# Reading an antibody's interface with a cupin domain protein

The target is a cupin domain protein from Alphaproteobacteria: MKKLLTAVCAAALLSSPVLADAHKDDHIVFLGEVAWQDVIPGVQLALGWGGPAAGDDIWLLRMAPGVGIPSHAHTNDYWGLTIQGTWVHVHEDGSETATTAGDYAFVEGGVFHADRCDGEVVCIGLLDFDGERDAIFPE

The starting antibody Fv, with heavy (HC) and light (LC) chains each numbered sequentially, is: VH: QVQLVQSGAEVKKPGASVKVSCKAFGYTFTRHIMHWVRQAPGQGLEWVGWIVPYYGTTNYAQKFQGRVTMTRDTSISTAYMELSRLRSDDTAVYYCARHNHKIFAFDIWGQGTMVTVSS VL: DIQMTQSPSSVSASVGDRVTIACRASESVYNFLNWYQQRPGKAPQLLIYAASSLQSGVPSRFSGSGSGTDFTLTINSLQPEDFATYYCQQGFGMTATFGGGTKLEIK

Here is the predicted structure of the unmutated complex.
């Protein structure tokens, strides 16, 4: 980002962008290209980074307006960033916290919670897990 | 008041198609999943599939794959189920049912549409 | 698909009796198990969601229990208006499936 600012001059703009060496080890996720997989009606997940070998997972969540995820927990903690829409976190005691674009939430592993997309637009969020993502359902 | 109002009874011949409508009142149509469930005379409830009205995306029971199409018109808050290549064993009452996203159950049902398939 | 097995298929009982209806899933549905009542000639109505939570307006003589694969609907002190067919339904994952139903007849 900051290294591409530059007076990479008008002559450089007449040629190919110089991106390969400046972005060594970069992993860039374009939301239009992620592989959304349905997990429940109206809710999708896509792996953004990680998987079994990485030991940490970053997932993308997409929820249709008005749709939600019933009570569940995760083994590992995550930090959630709301990219779009109103992502409501429903806490174990039933209280609700709404987040919008740019808001960043911590969700503790092992604690049951639910999620909902309020408002009129699709909710999109990023979930940065401290470990692999799983889902644990109430008994 | 929240309700689902379905189209009237249909009589069809084998091989024909039927399209049943379900109009939603009293809630935001695009914010709830719509399910379709059928019941043959004297028989139990059989799930047919669901539609996400916001996306128009669907999922059908394997038994109905290739014969059922679910659609909606969000401008009139109406869901549709079309069943093609009808057989006599498709004779049933067809229900639409709203999936309530807070309780994850079918809390509002349409009155049902009788579809009779006979020669 | 998750298969739902309901038993008994029918039961006859007297007013005031306690009736128990069983529902078994072919694999765990956790607590995502709902119960519906269907009176003759009517659409089904939600009785219980999340295995044990009563829907608004449902009399307290109805109760649900269980988790995982084994679930029970209990009607305490059976009333004449409870003559109906009862269905369990799993709502876990991408599908929904119903049990075969239990017809309750009042003697």
């Amino acid at each position: 980002m900051k290294k591409l600012l530059t007076a990479v001059c008008a002559a450089a703009l007449l040629s190919s962008p110089v991106l390969a060496d400046a972005h060594k080890d970069d992993h860039i996720v374009f939301l239009g290209e992620v592989a959304w997989q349905d997990v429940i009606p109206g809710v999708q997940l896509a792996l953004g980074w990680g998987g079994p070998a990485a030991g940490d997972d970053i997932w993308l969540l997409r929820m249709a307006p008005g749709v939600g995820i019933p009570s569940h927990a995760h083994t590992n903690d995550y930090w959630g960033l709301t990219i779009q829409g109103t992502w409501v976190h429903v806490h174990e005691d039933g209280s609700e916290t709404a987040t919008t674009a740019g808001d960043y939430a911590f969700v503790e592993g092992g604690v049951f919670h639910a999620d909902r997309c309020d408002g009129e637009v699709v909710c999109i969020g990023l979930l940065d897990f401290d470990g692999e993502r799983d889902a644990i359902f109430p008994e | 008041q929240v309700q689902l109002v379905q189209s009237g009874a249909e009589v069809k011949k084998p091989g024909a198609s039927v399209k049943v409508s379900c109009k939603a009142f009293g809630y935001t149509f695009t914010r709830h999943i719509m399910h379709w469930v059928r019941q043959a005379p004297g028989q139990g409830l059989e799930w047919v599939g669901w539609i996400v009205p916001y996306y128009g995306t669907t999922n059908y029971a394997q038994k109905f794959q290739g014969r059922v199409t679910m659609t909606r018109d969000t401008s009139i808050s109406t869901a549709y189920m079309e069943l093609s290549r009808l057989r006599s064993d498709d004779t049933a009452v067809y229900y639409c049912a709203r999936h309530n996203h807070k309780i994850f159950a079918f809390d509002i049902w349409g009155q049902g549409t009788m579809v009779t398939v006979s020669s | 698909d998750i298969q739902m097995t309901q038993s008994p298929s029918s039961v006859s009982a007297s007013v005031g009796d306690r009736v128990t209806i069983a529902c078994r899933a072919s694999e765990s549905v956790y607590n995502f198990l709902n119960w519906y009542q269907q009176r003759p000639g009517k659409a089904p109505q939600l009785l219980i969601y999340a295995a044990s939570s009563l829907q608004s307006g449902v009399p307290s003589r109805f109760s649900g229990s269980g988790s995982g694969t084994d679930f029970t609907l209990t009607i305490n002190s059976l009333q004449p208006e409870d003559f109906a067919t009862y269905y369990c339904q799993q709502g876990f994952g991408m599908t929904a499936t119903f049990g075969g139903g239990t017809k309750l007849e009042i003697k």

All structures and outcomes here come from computation rather than measurement.

## Aromatic side chains in the binding loops

Problem 1. We are deciding which designs to keep, so should LC Y30V bind worse than the starting design, our first incumbent?

Solution. Yes, it is predicted to bind far worse. LC Tyr30, in CDR-L1, rests against target Phe137, and with valine the model cannot place the antibody reliably. A short, branched side chain probably lacks the reach and flat face that suit a phenylalanine neighbour.

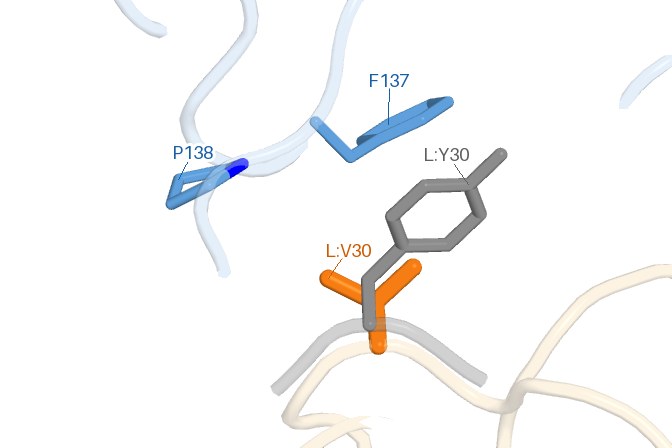
LC Y30V beside target Phe137 and Pro138, with the old side chain gray, the new one orange and target residues blue. The close-ups each come from a single predicted structure, whose polar contacts are dashed; the text goes by what most predictions agree on, which may be fewer bonds.

Problem 2. Is HC F104L affinity-enhancing, affinity-reducing or neutral?

Solution. Strongly affinity-reducing, by prediction. HC Phe104, in CDR-H3, lies across target Gly68, Ile69 and Pro70, whereas the variant has no dependable binding mode. Glycine leaves the backbone open to a flat ring, and leucine, though also hydrophobic, may cover it poorly.

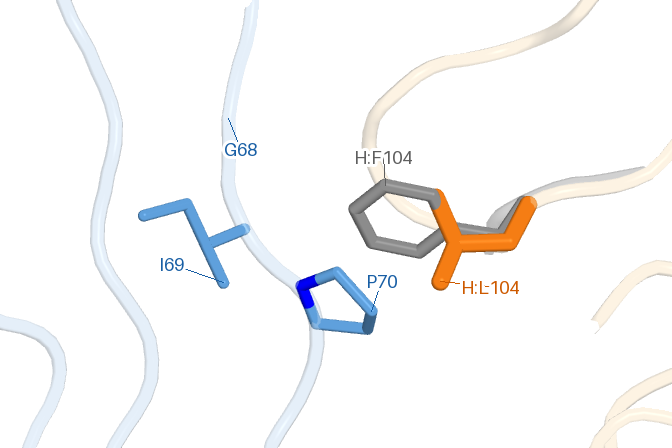
HC F104L, laid onto the earlier design's pose, with target Gly68, Ile69 and Pro70.

Problem 3. What does HC Y54I do to affinity?

Solution. It lowers predicted affinity sharply. HC Tyr54, in CDR-H2, covers target Ala64, Pro65 and Val122. With isoleucine the modelled complex becomes uncertain, which suggests that this nonpolar patch needs more than hydrophobicity. Aromatic rings often stack well on proline.

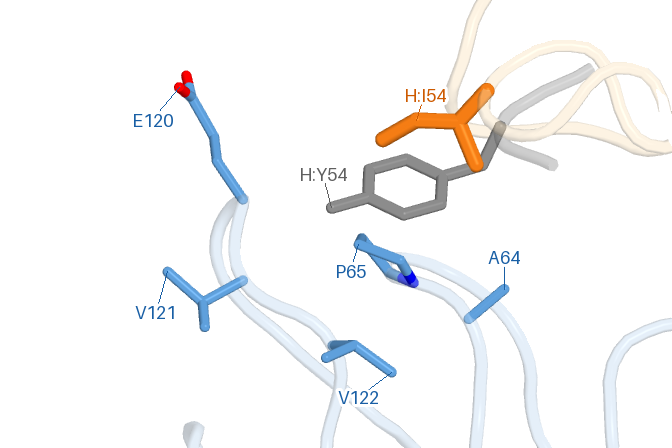
HC Y54I near target Ala64, Pro65 and Val122.

Problem 4. Should HC H101N bind worse than the incumbent?

Solution. Yes, far worse in the prediction. HC His101, in CDR-H3, touches target Gly66 and Arg116 and hydrogen-bonds to that glycine's backbone. Asparagine can also form hydrogen bonds, but may lack the ring's reach and surface. The variant gives no trustworthy structure in which to check this.

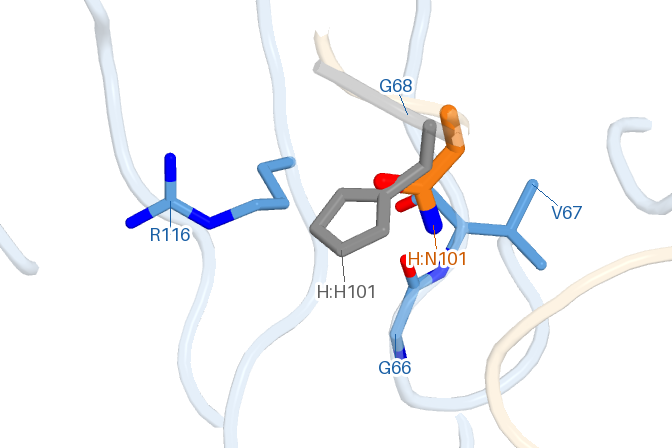
HC H101N, laid onto the earlier design's pose, with target Gly66, Val67, Gly68 and Arg116.

Problem 5. How would you classify HC Y54H: enhancing, reducing or neutral?

Solution. Reducing, by a large computed margin, so the starting design remains the incumbent. Histidine offers a ring in place of the tyrosine on target Ala64, Pro65 and Val122, yet the antibody finds no convincing placement. Together with the isoleucine result, this suggests that the patch prefers tyrosine's larger ring, its hydroxyl, or both.

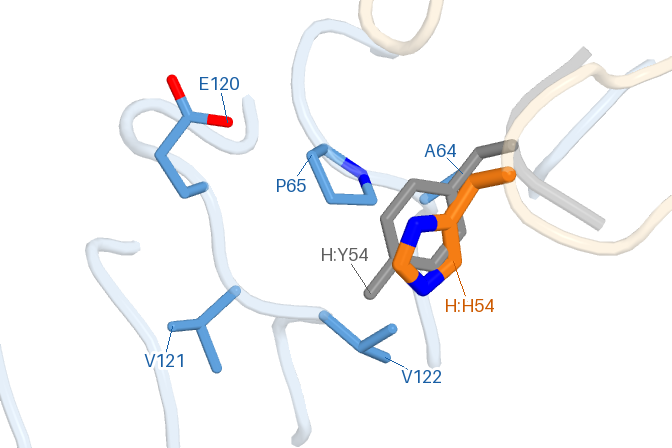
HC Y54H near target Ala64, Pro65 and Val122.

Problem 6. What happens to affinity with HC Y55D?

Solution. Predicted affinity rises, and this variant becomes the incumbent. HC Tyr55, in CDR-H2, leans on target Ala64, while the aspartate has no consistent partner. The hydrogen bond from HC His101 to target Gly66 also disappears, so the contacts do not explain the gain. A negative charge may suit nearby target Arg62, but no steady salt bridge appears at this step.

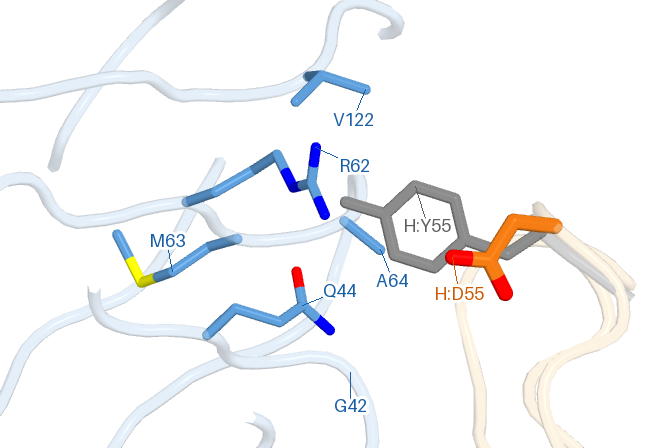
HC Y55D with target Gln44, Arg62 and Ala64.

## Around target Pro41 and the Gly66 strand

Problem 7. Would you expect HC H101F to bind worse than the incumbent, which now carries HC Y55D?

Solution. Yes, it is predicted to bind worse, and histidine stays. The histidine sits on target Gly66, whereas phenylalanine meets target Val67 and Gly68. Elsewhere, HC Val52 loses touch with target Gly42. The larger, nonpolar ring may shift how the antibody sits.

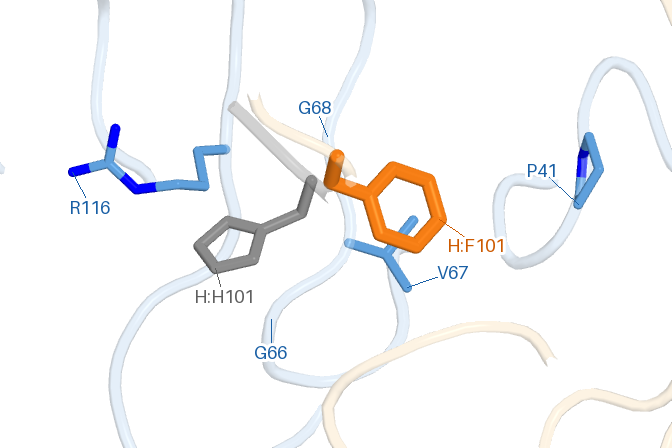
HC H101F with target Gly66, Val67, Gly68 and Arg116.

Problem 8. With HC Asp55 in place, is HC F104L enhancing, reducing or neutral?

Solution. It again greatly reduces predicted affinity. Without the ring over target Gly68, Ile69 and Pro70, no reliable complex emerges. The same result in two backgrounds strengthens the case for phenylalanine here.

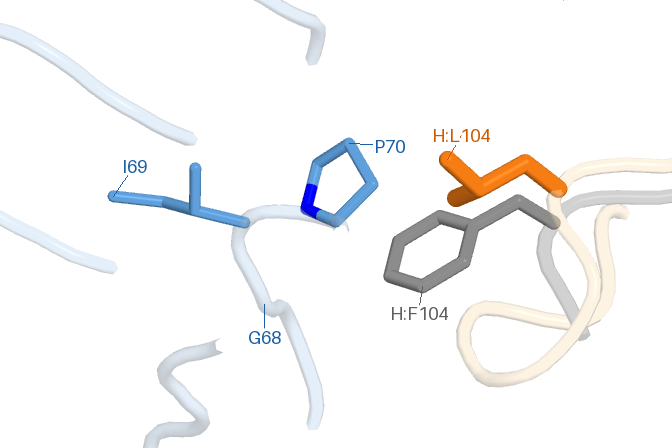
HC F104L beside target Gly68, Ile69 and Pro70.

Problem 9. What does HC I33F + LC Y30L do to affinity?

Solution. It lowers computed affinity steeply, and neither mutation is kept. In the incumbent, HC Ile33 of CDR-H1 meets target Pro41, and LC Tyr30 meets target Phe137 and Glu139. The variant's position on the target is uncertain. Phenylalanine might crowd the proline, and leucine removes the same ring as the earlier valine, but their effects cannot be separated.

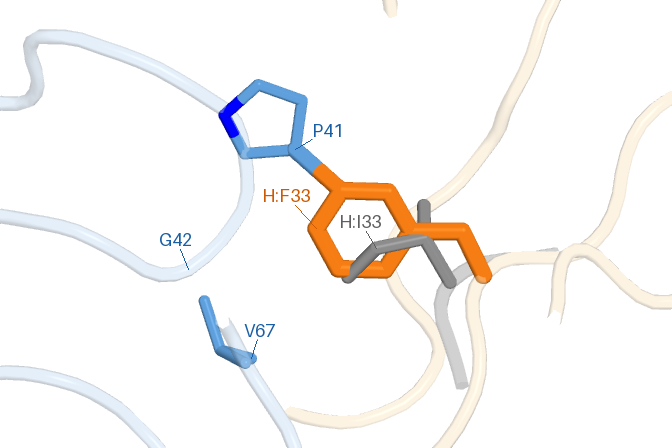
HC I33F near target Pro41, Gly42 and Val67.

Problem 10. Should HC Y54F + LC G93S bind worse than the incumbent?

Solution. Yes, the predicted loss is large, and the pair is dropped. HC Tyr54 covers target Ala64, Pro65 and Val122, while LC Gly93, in CDR-L3, only grazes target Val39, Ile40 and Pro41. The model cannot settle the variant on the target. The missing hydroxyl could matter, or serine could crowd or reshape CDR-L3, so this step does not show whether phenylalanine alone is tolerated.

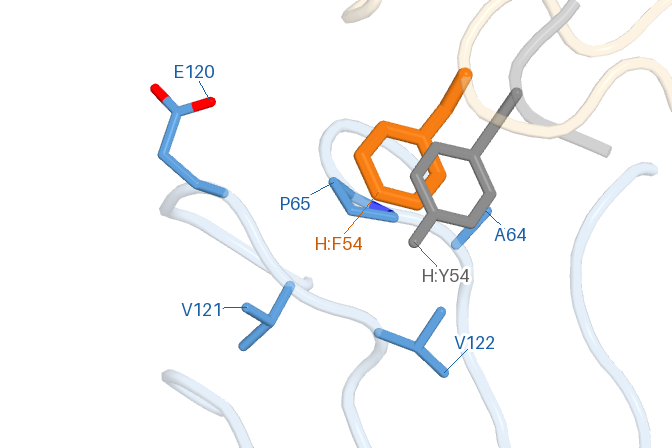
HC Y54F near target Ala64, Pro65 and Val122.

## Charged target residues and their nonpolar neighbours

Problem 11. Would you class HC T57N as affinity-enhancing, affinity-reducing or neutral?

Solution. Affinity-enhancing in the prediction, so it joins HC Y55D in the incumbent. HC Thr57, in CDR-H2, makes no lasting contact, whereas asparagine hydrogen-bonds to target Asp38. Its amide extends farther than threonine's hydroxyl, which plausibly brings a donor within reach of the carboxylate.

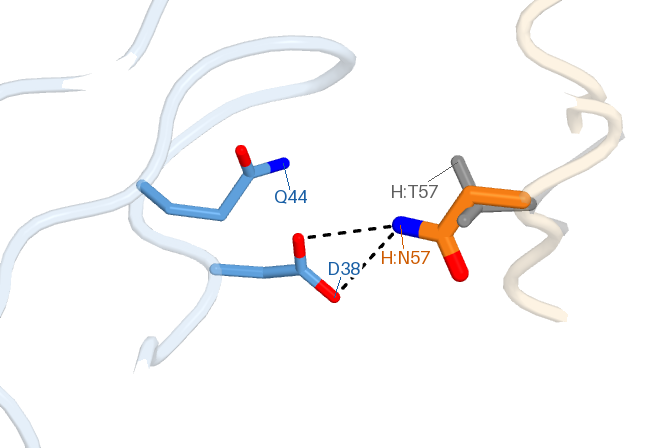
HC T57N with target Asp38 and Gln44.

Problem 12. How does HC H101R change affinity?

Solution. Predicted affinity falls a long way, so histidine is retained. In this incumbent, HC His101 contacts target Gly66, Val67 and Arg116 and again has its backbone hydrogen bond. Arginine still touches target Gly66 and Arg116 and gains a salt bridge to target Asp118. However, it loses the hydrogen bond and the valine contact, and puts a positive charge beside target Arg116. Repulsion and poorer fit probably outweigh the bridge.

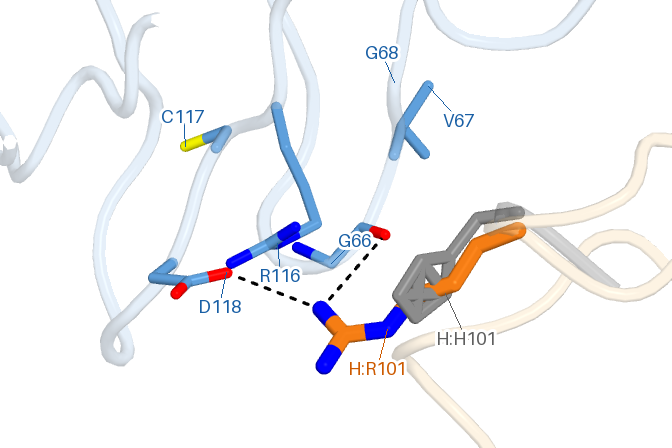
HC H101R with target Gly66, Val67, Arg116 and Asp118.

Problem 13. Is LC N31R + LC M94L likely to bind worse than the incumbent?

Solution. No, it is predicted to bind better, and both mutations are carried forward. In CDR-L1, LC Asn31 only brushes target Pro138, while arginine lies along target Pro138 and Glu139, where its charge may be welcome. In CDR-L3, leucine keeps methionine's contacts with target Asp38, Val39 and Ile40, using a less flexible side chain. Elsewhere, HC Asp55 gains a salt bridge with target Arg62. Neither mutation is tested alone, so the credit belongs to the pair.

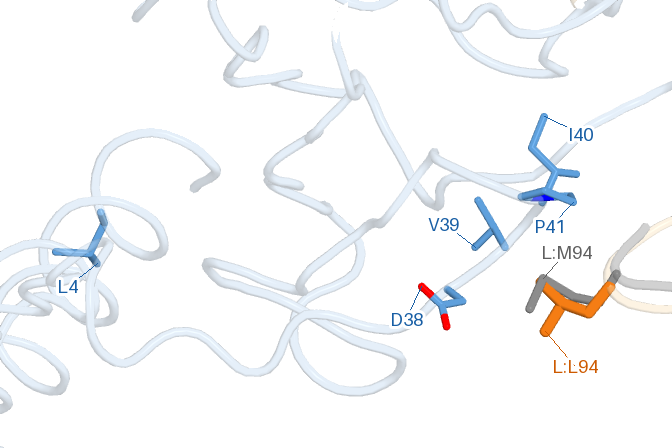
LC M94L beside target Asp38, Val39 and Ile40.

Problem 14. Is HC I33H + HC F104V enhancing, reducing or neutral?

Solution. Heavily reducing, as computed, and the incumbent stands. HC Ile33 rests on target Pro41 and HC Phe104 spans target Gly68 to Pro70, but the variant has no well-defined docking. The leucine results make loss of the phenylalanine a likely cause, although a polar histidine against the proline may also contribute.

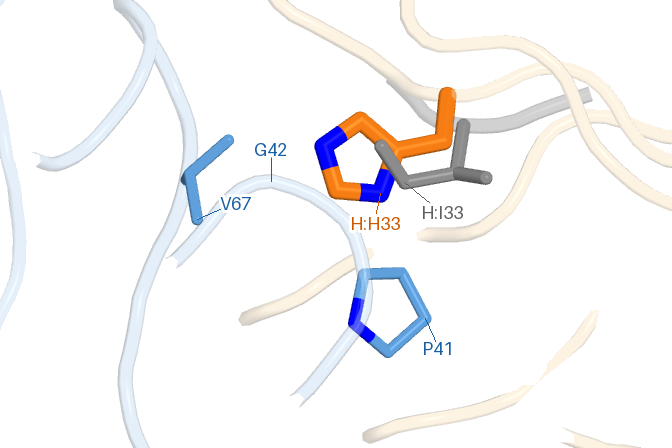
HC I33H near target Pro41, Gly42 and Val67.

## The whole interface

The best design of the series carries HC Y55D + HC T57N + LC N31R + LC M94L. It is predicted to bind far better than the start, and its interface is modelled with confidence.

Its sequence is: VH: QVQLVQSGAEVKKPGASVKVSCKAFGYTFTRHIMHWVRQAPGQGLEWVGWIVPYDGNTNYAQKFQGRVTMTRDTSISTAYMELSRLRSDDTAVYYCARHNHKIFAFDIWGQGTMVTVSS VL: DIQMTQSPSSVSASVGDRVTIACRASESVYRFLNWYQQRPGKAPQLLIYAASSLQSGVPSRFSGSGSGTDFTLTINSLQPEDFATYYCQQGFGLTATFGGGTKLEIK

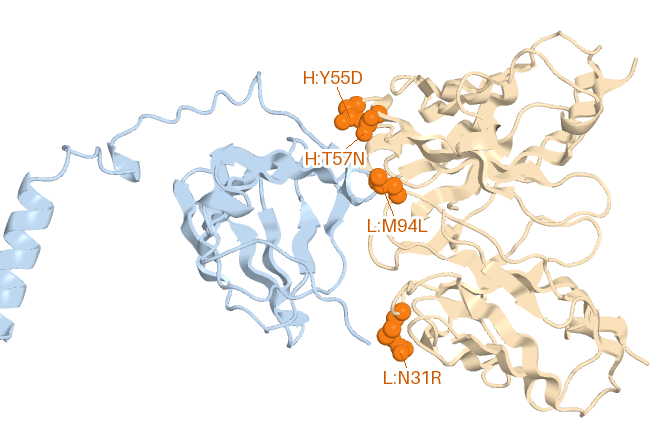
The final complex, with the target pale blue, the binder pale orange and side chains that differ from the start as orange spheres.

The predictions favor aromatic rings on the target's nonpolar patches: HC Phe104 over target Gly68 to Pro70, HC Tyr54 on target Ala64 and Pro65, and LC Tyr30 against target Phe137. Beside target Gly66, they prefer HC His101 to asparagine, phenylalanine or arginine.

Other contacts persist without being tested individually. HC Ile33 and HC Trp50 meet target Pro41, LC Phe32 and LC Phe92 meet target Phe137, and HC Arg31 hydrogen-bonds to the backbone of target Gly119.

Near the target's charged residues, the predictions favor complementary polar groups: HC Asp55 for target Arg62 and HC Asn57 for target Asp38. They also favor, as a pair, LC Arg31 along target Pro138 and Glu139 and LC Leu94 on target Asp38 to Ile40.

They argue against shrinking the rings at HC Phe104, HC Tyr54 or LC Tyr30, and against replacing HC His101 with arginine beside target Arg116, even though that brings a salt bridge.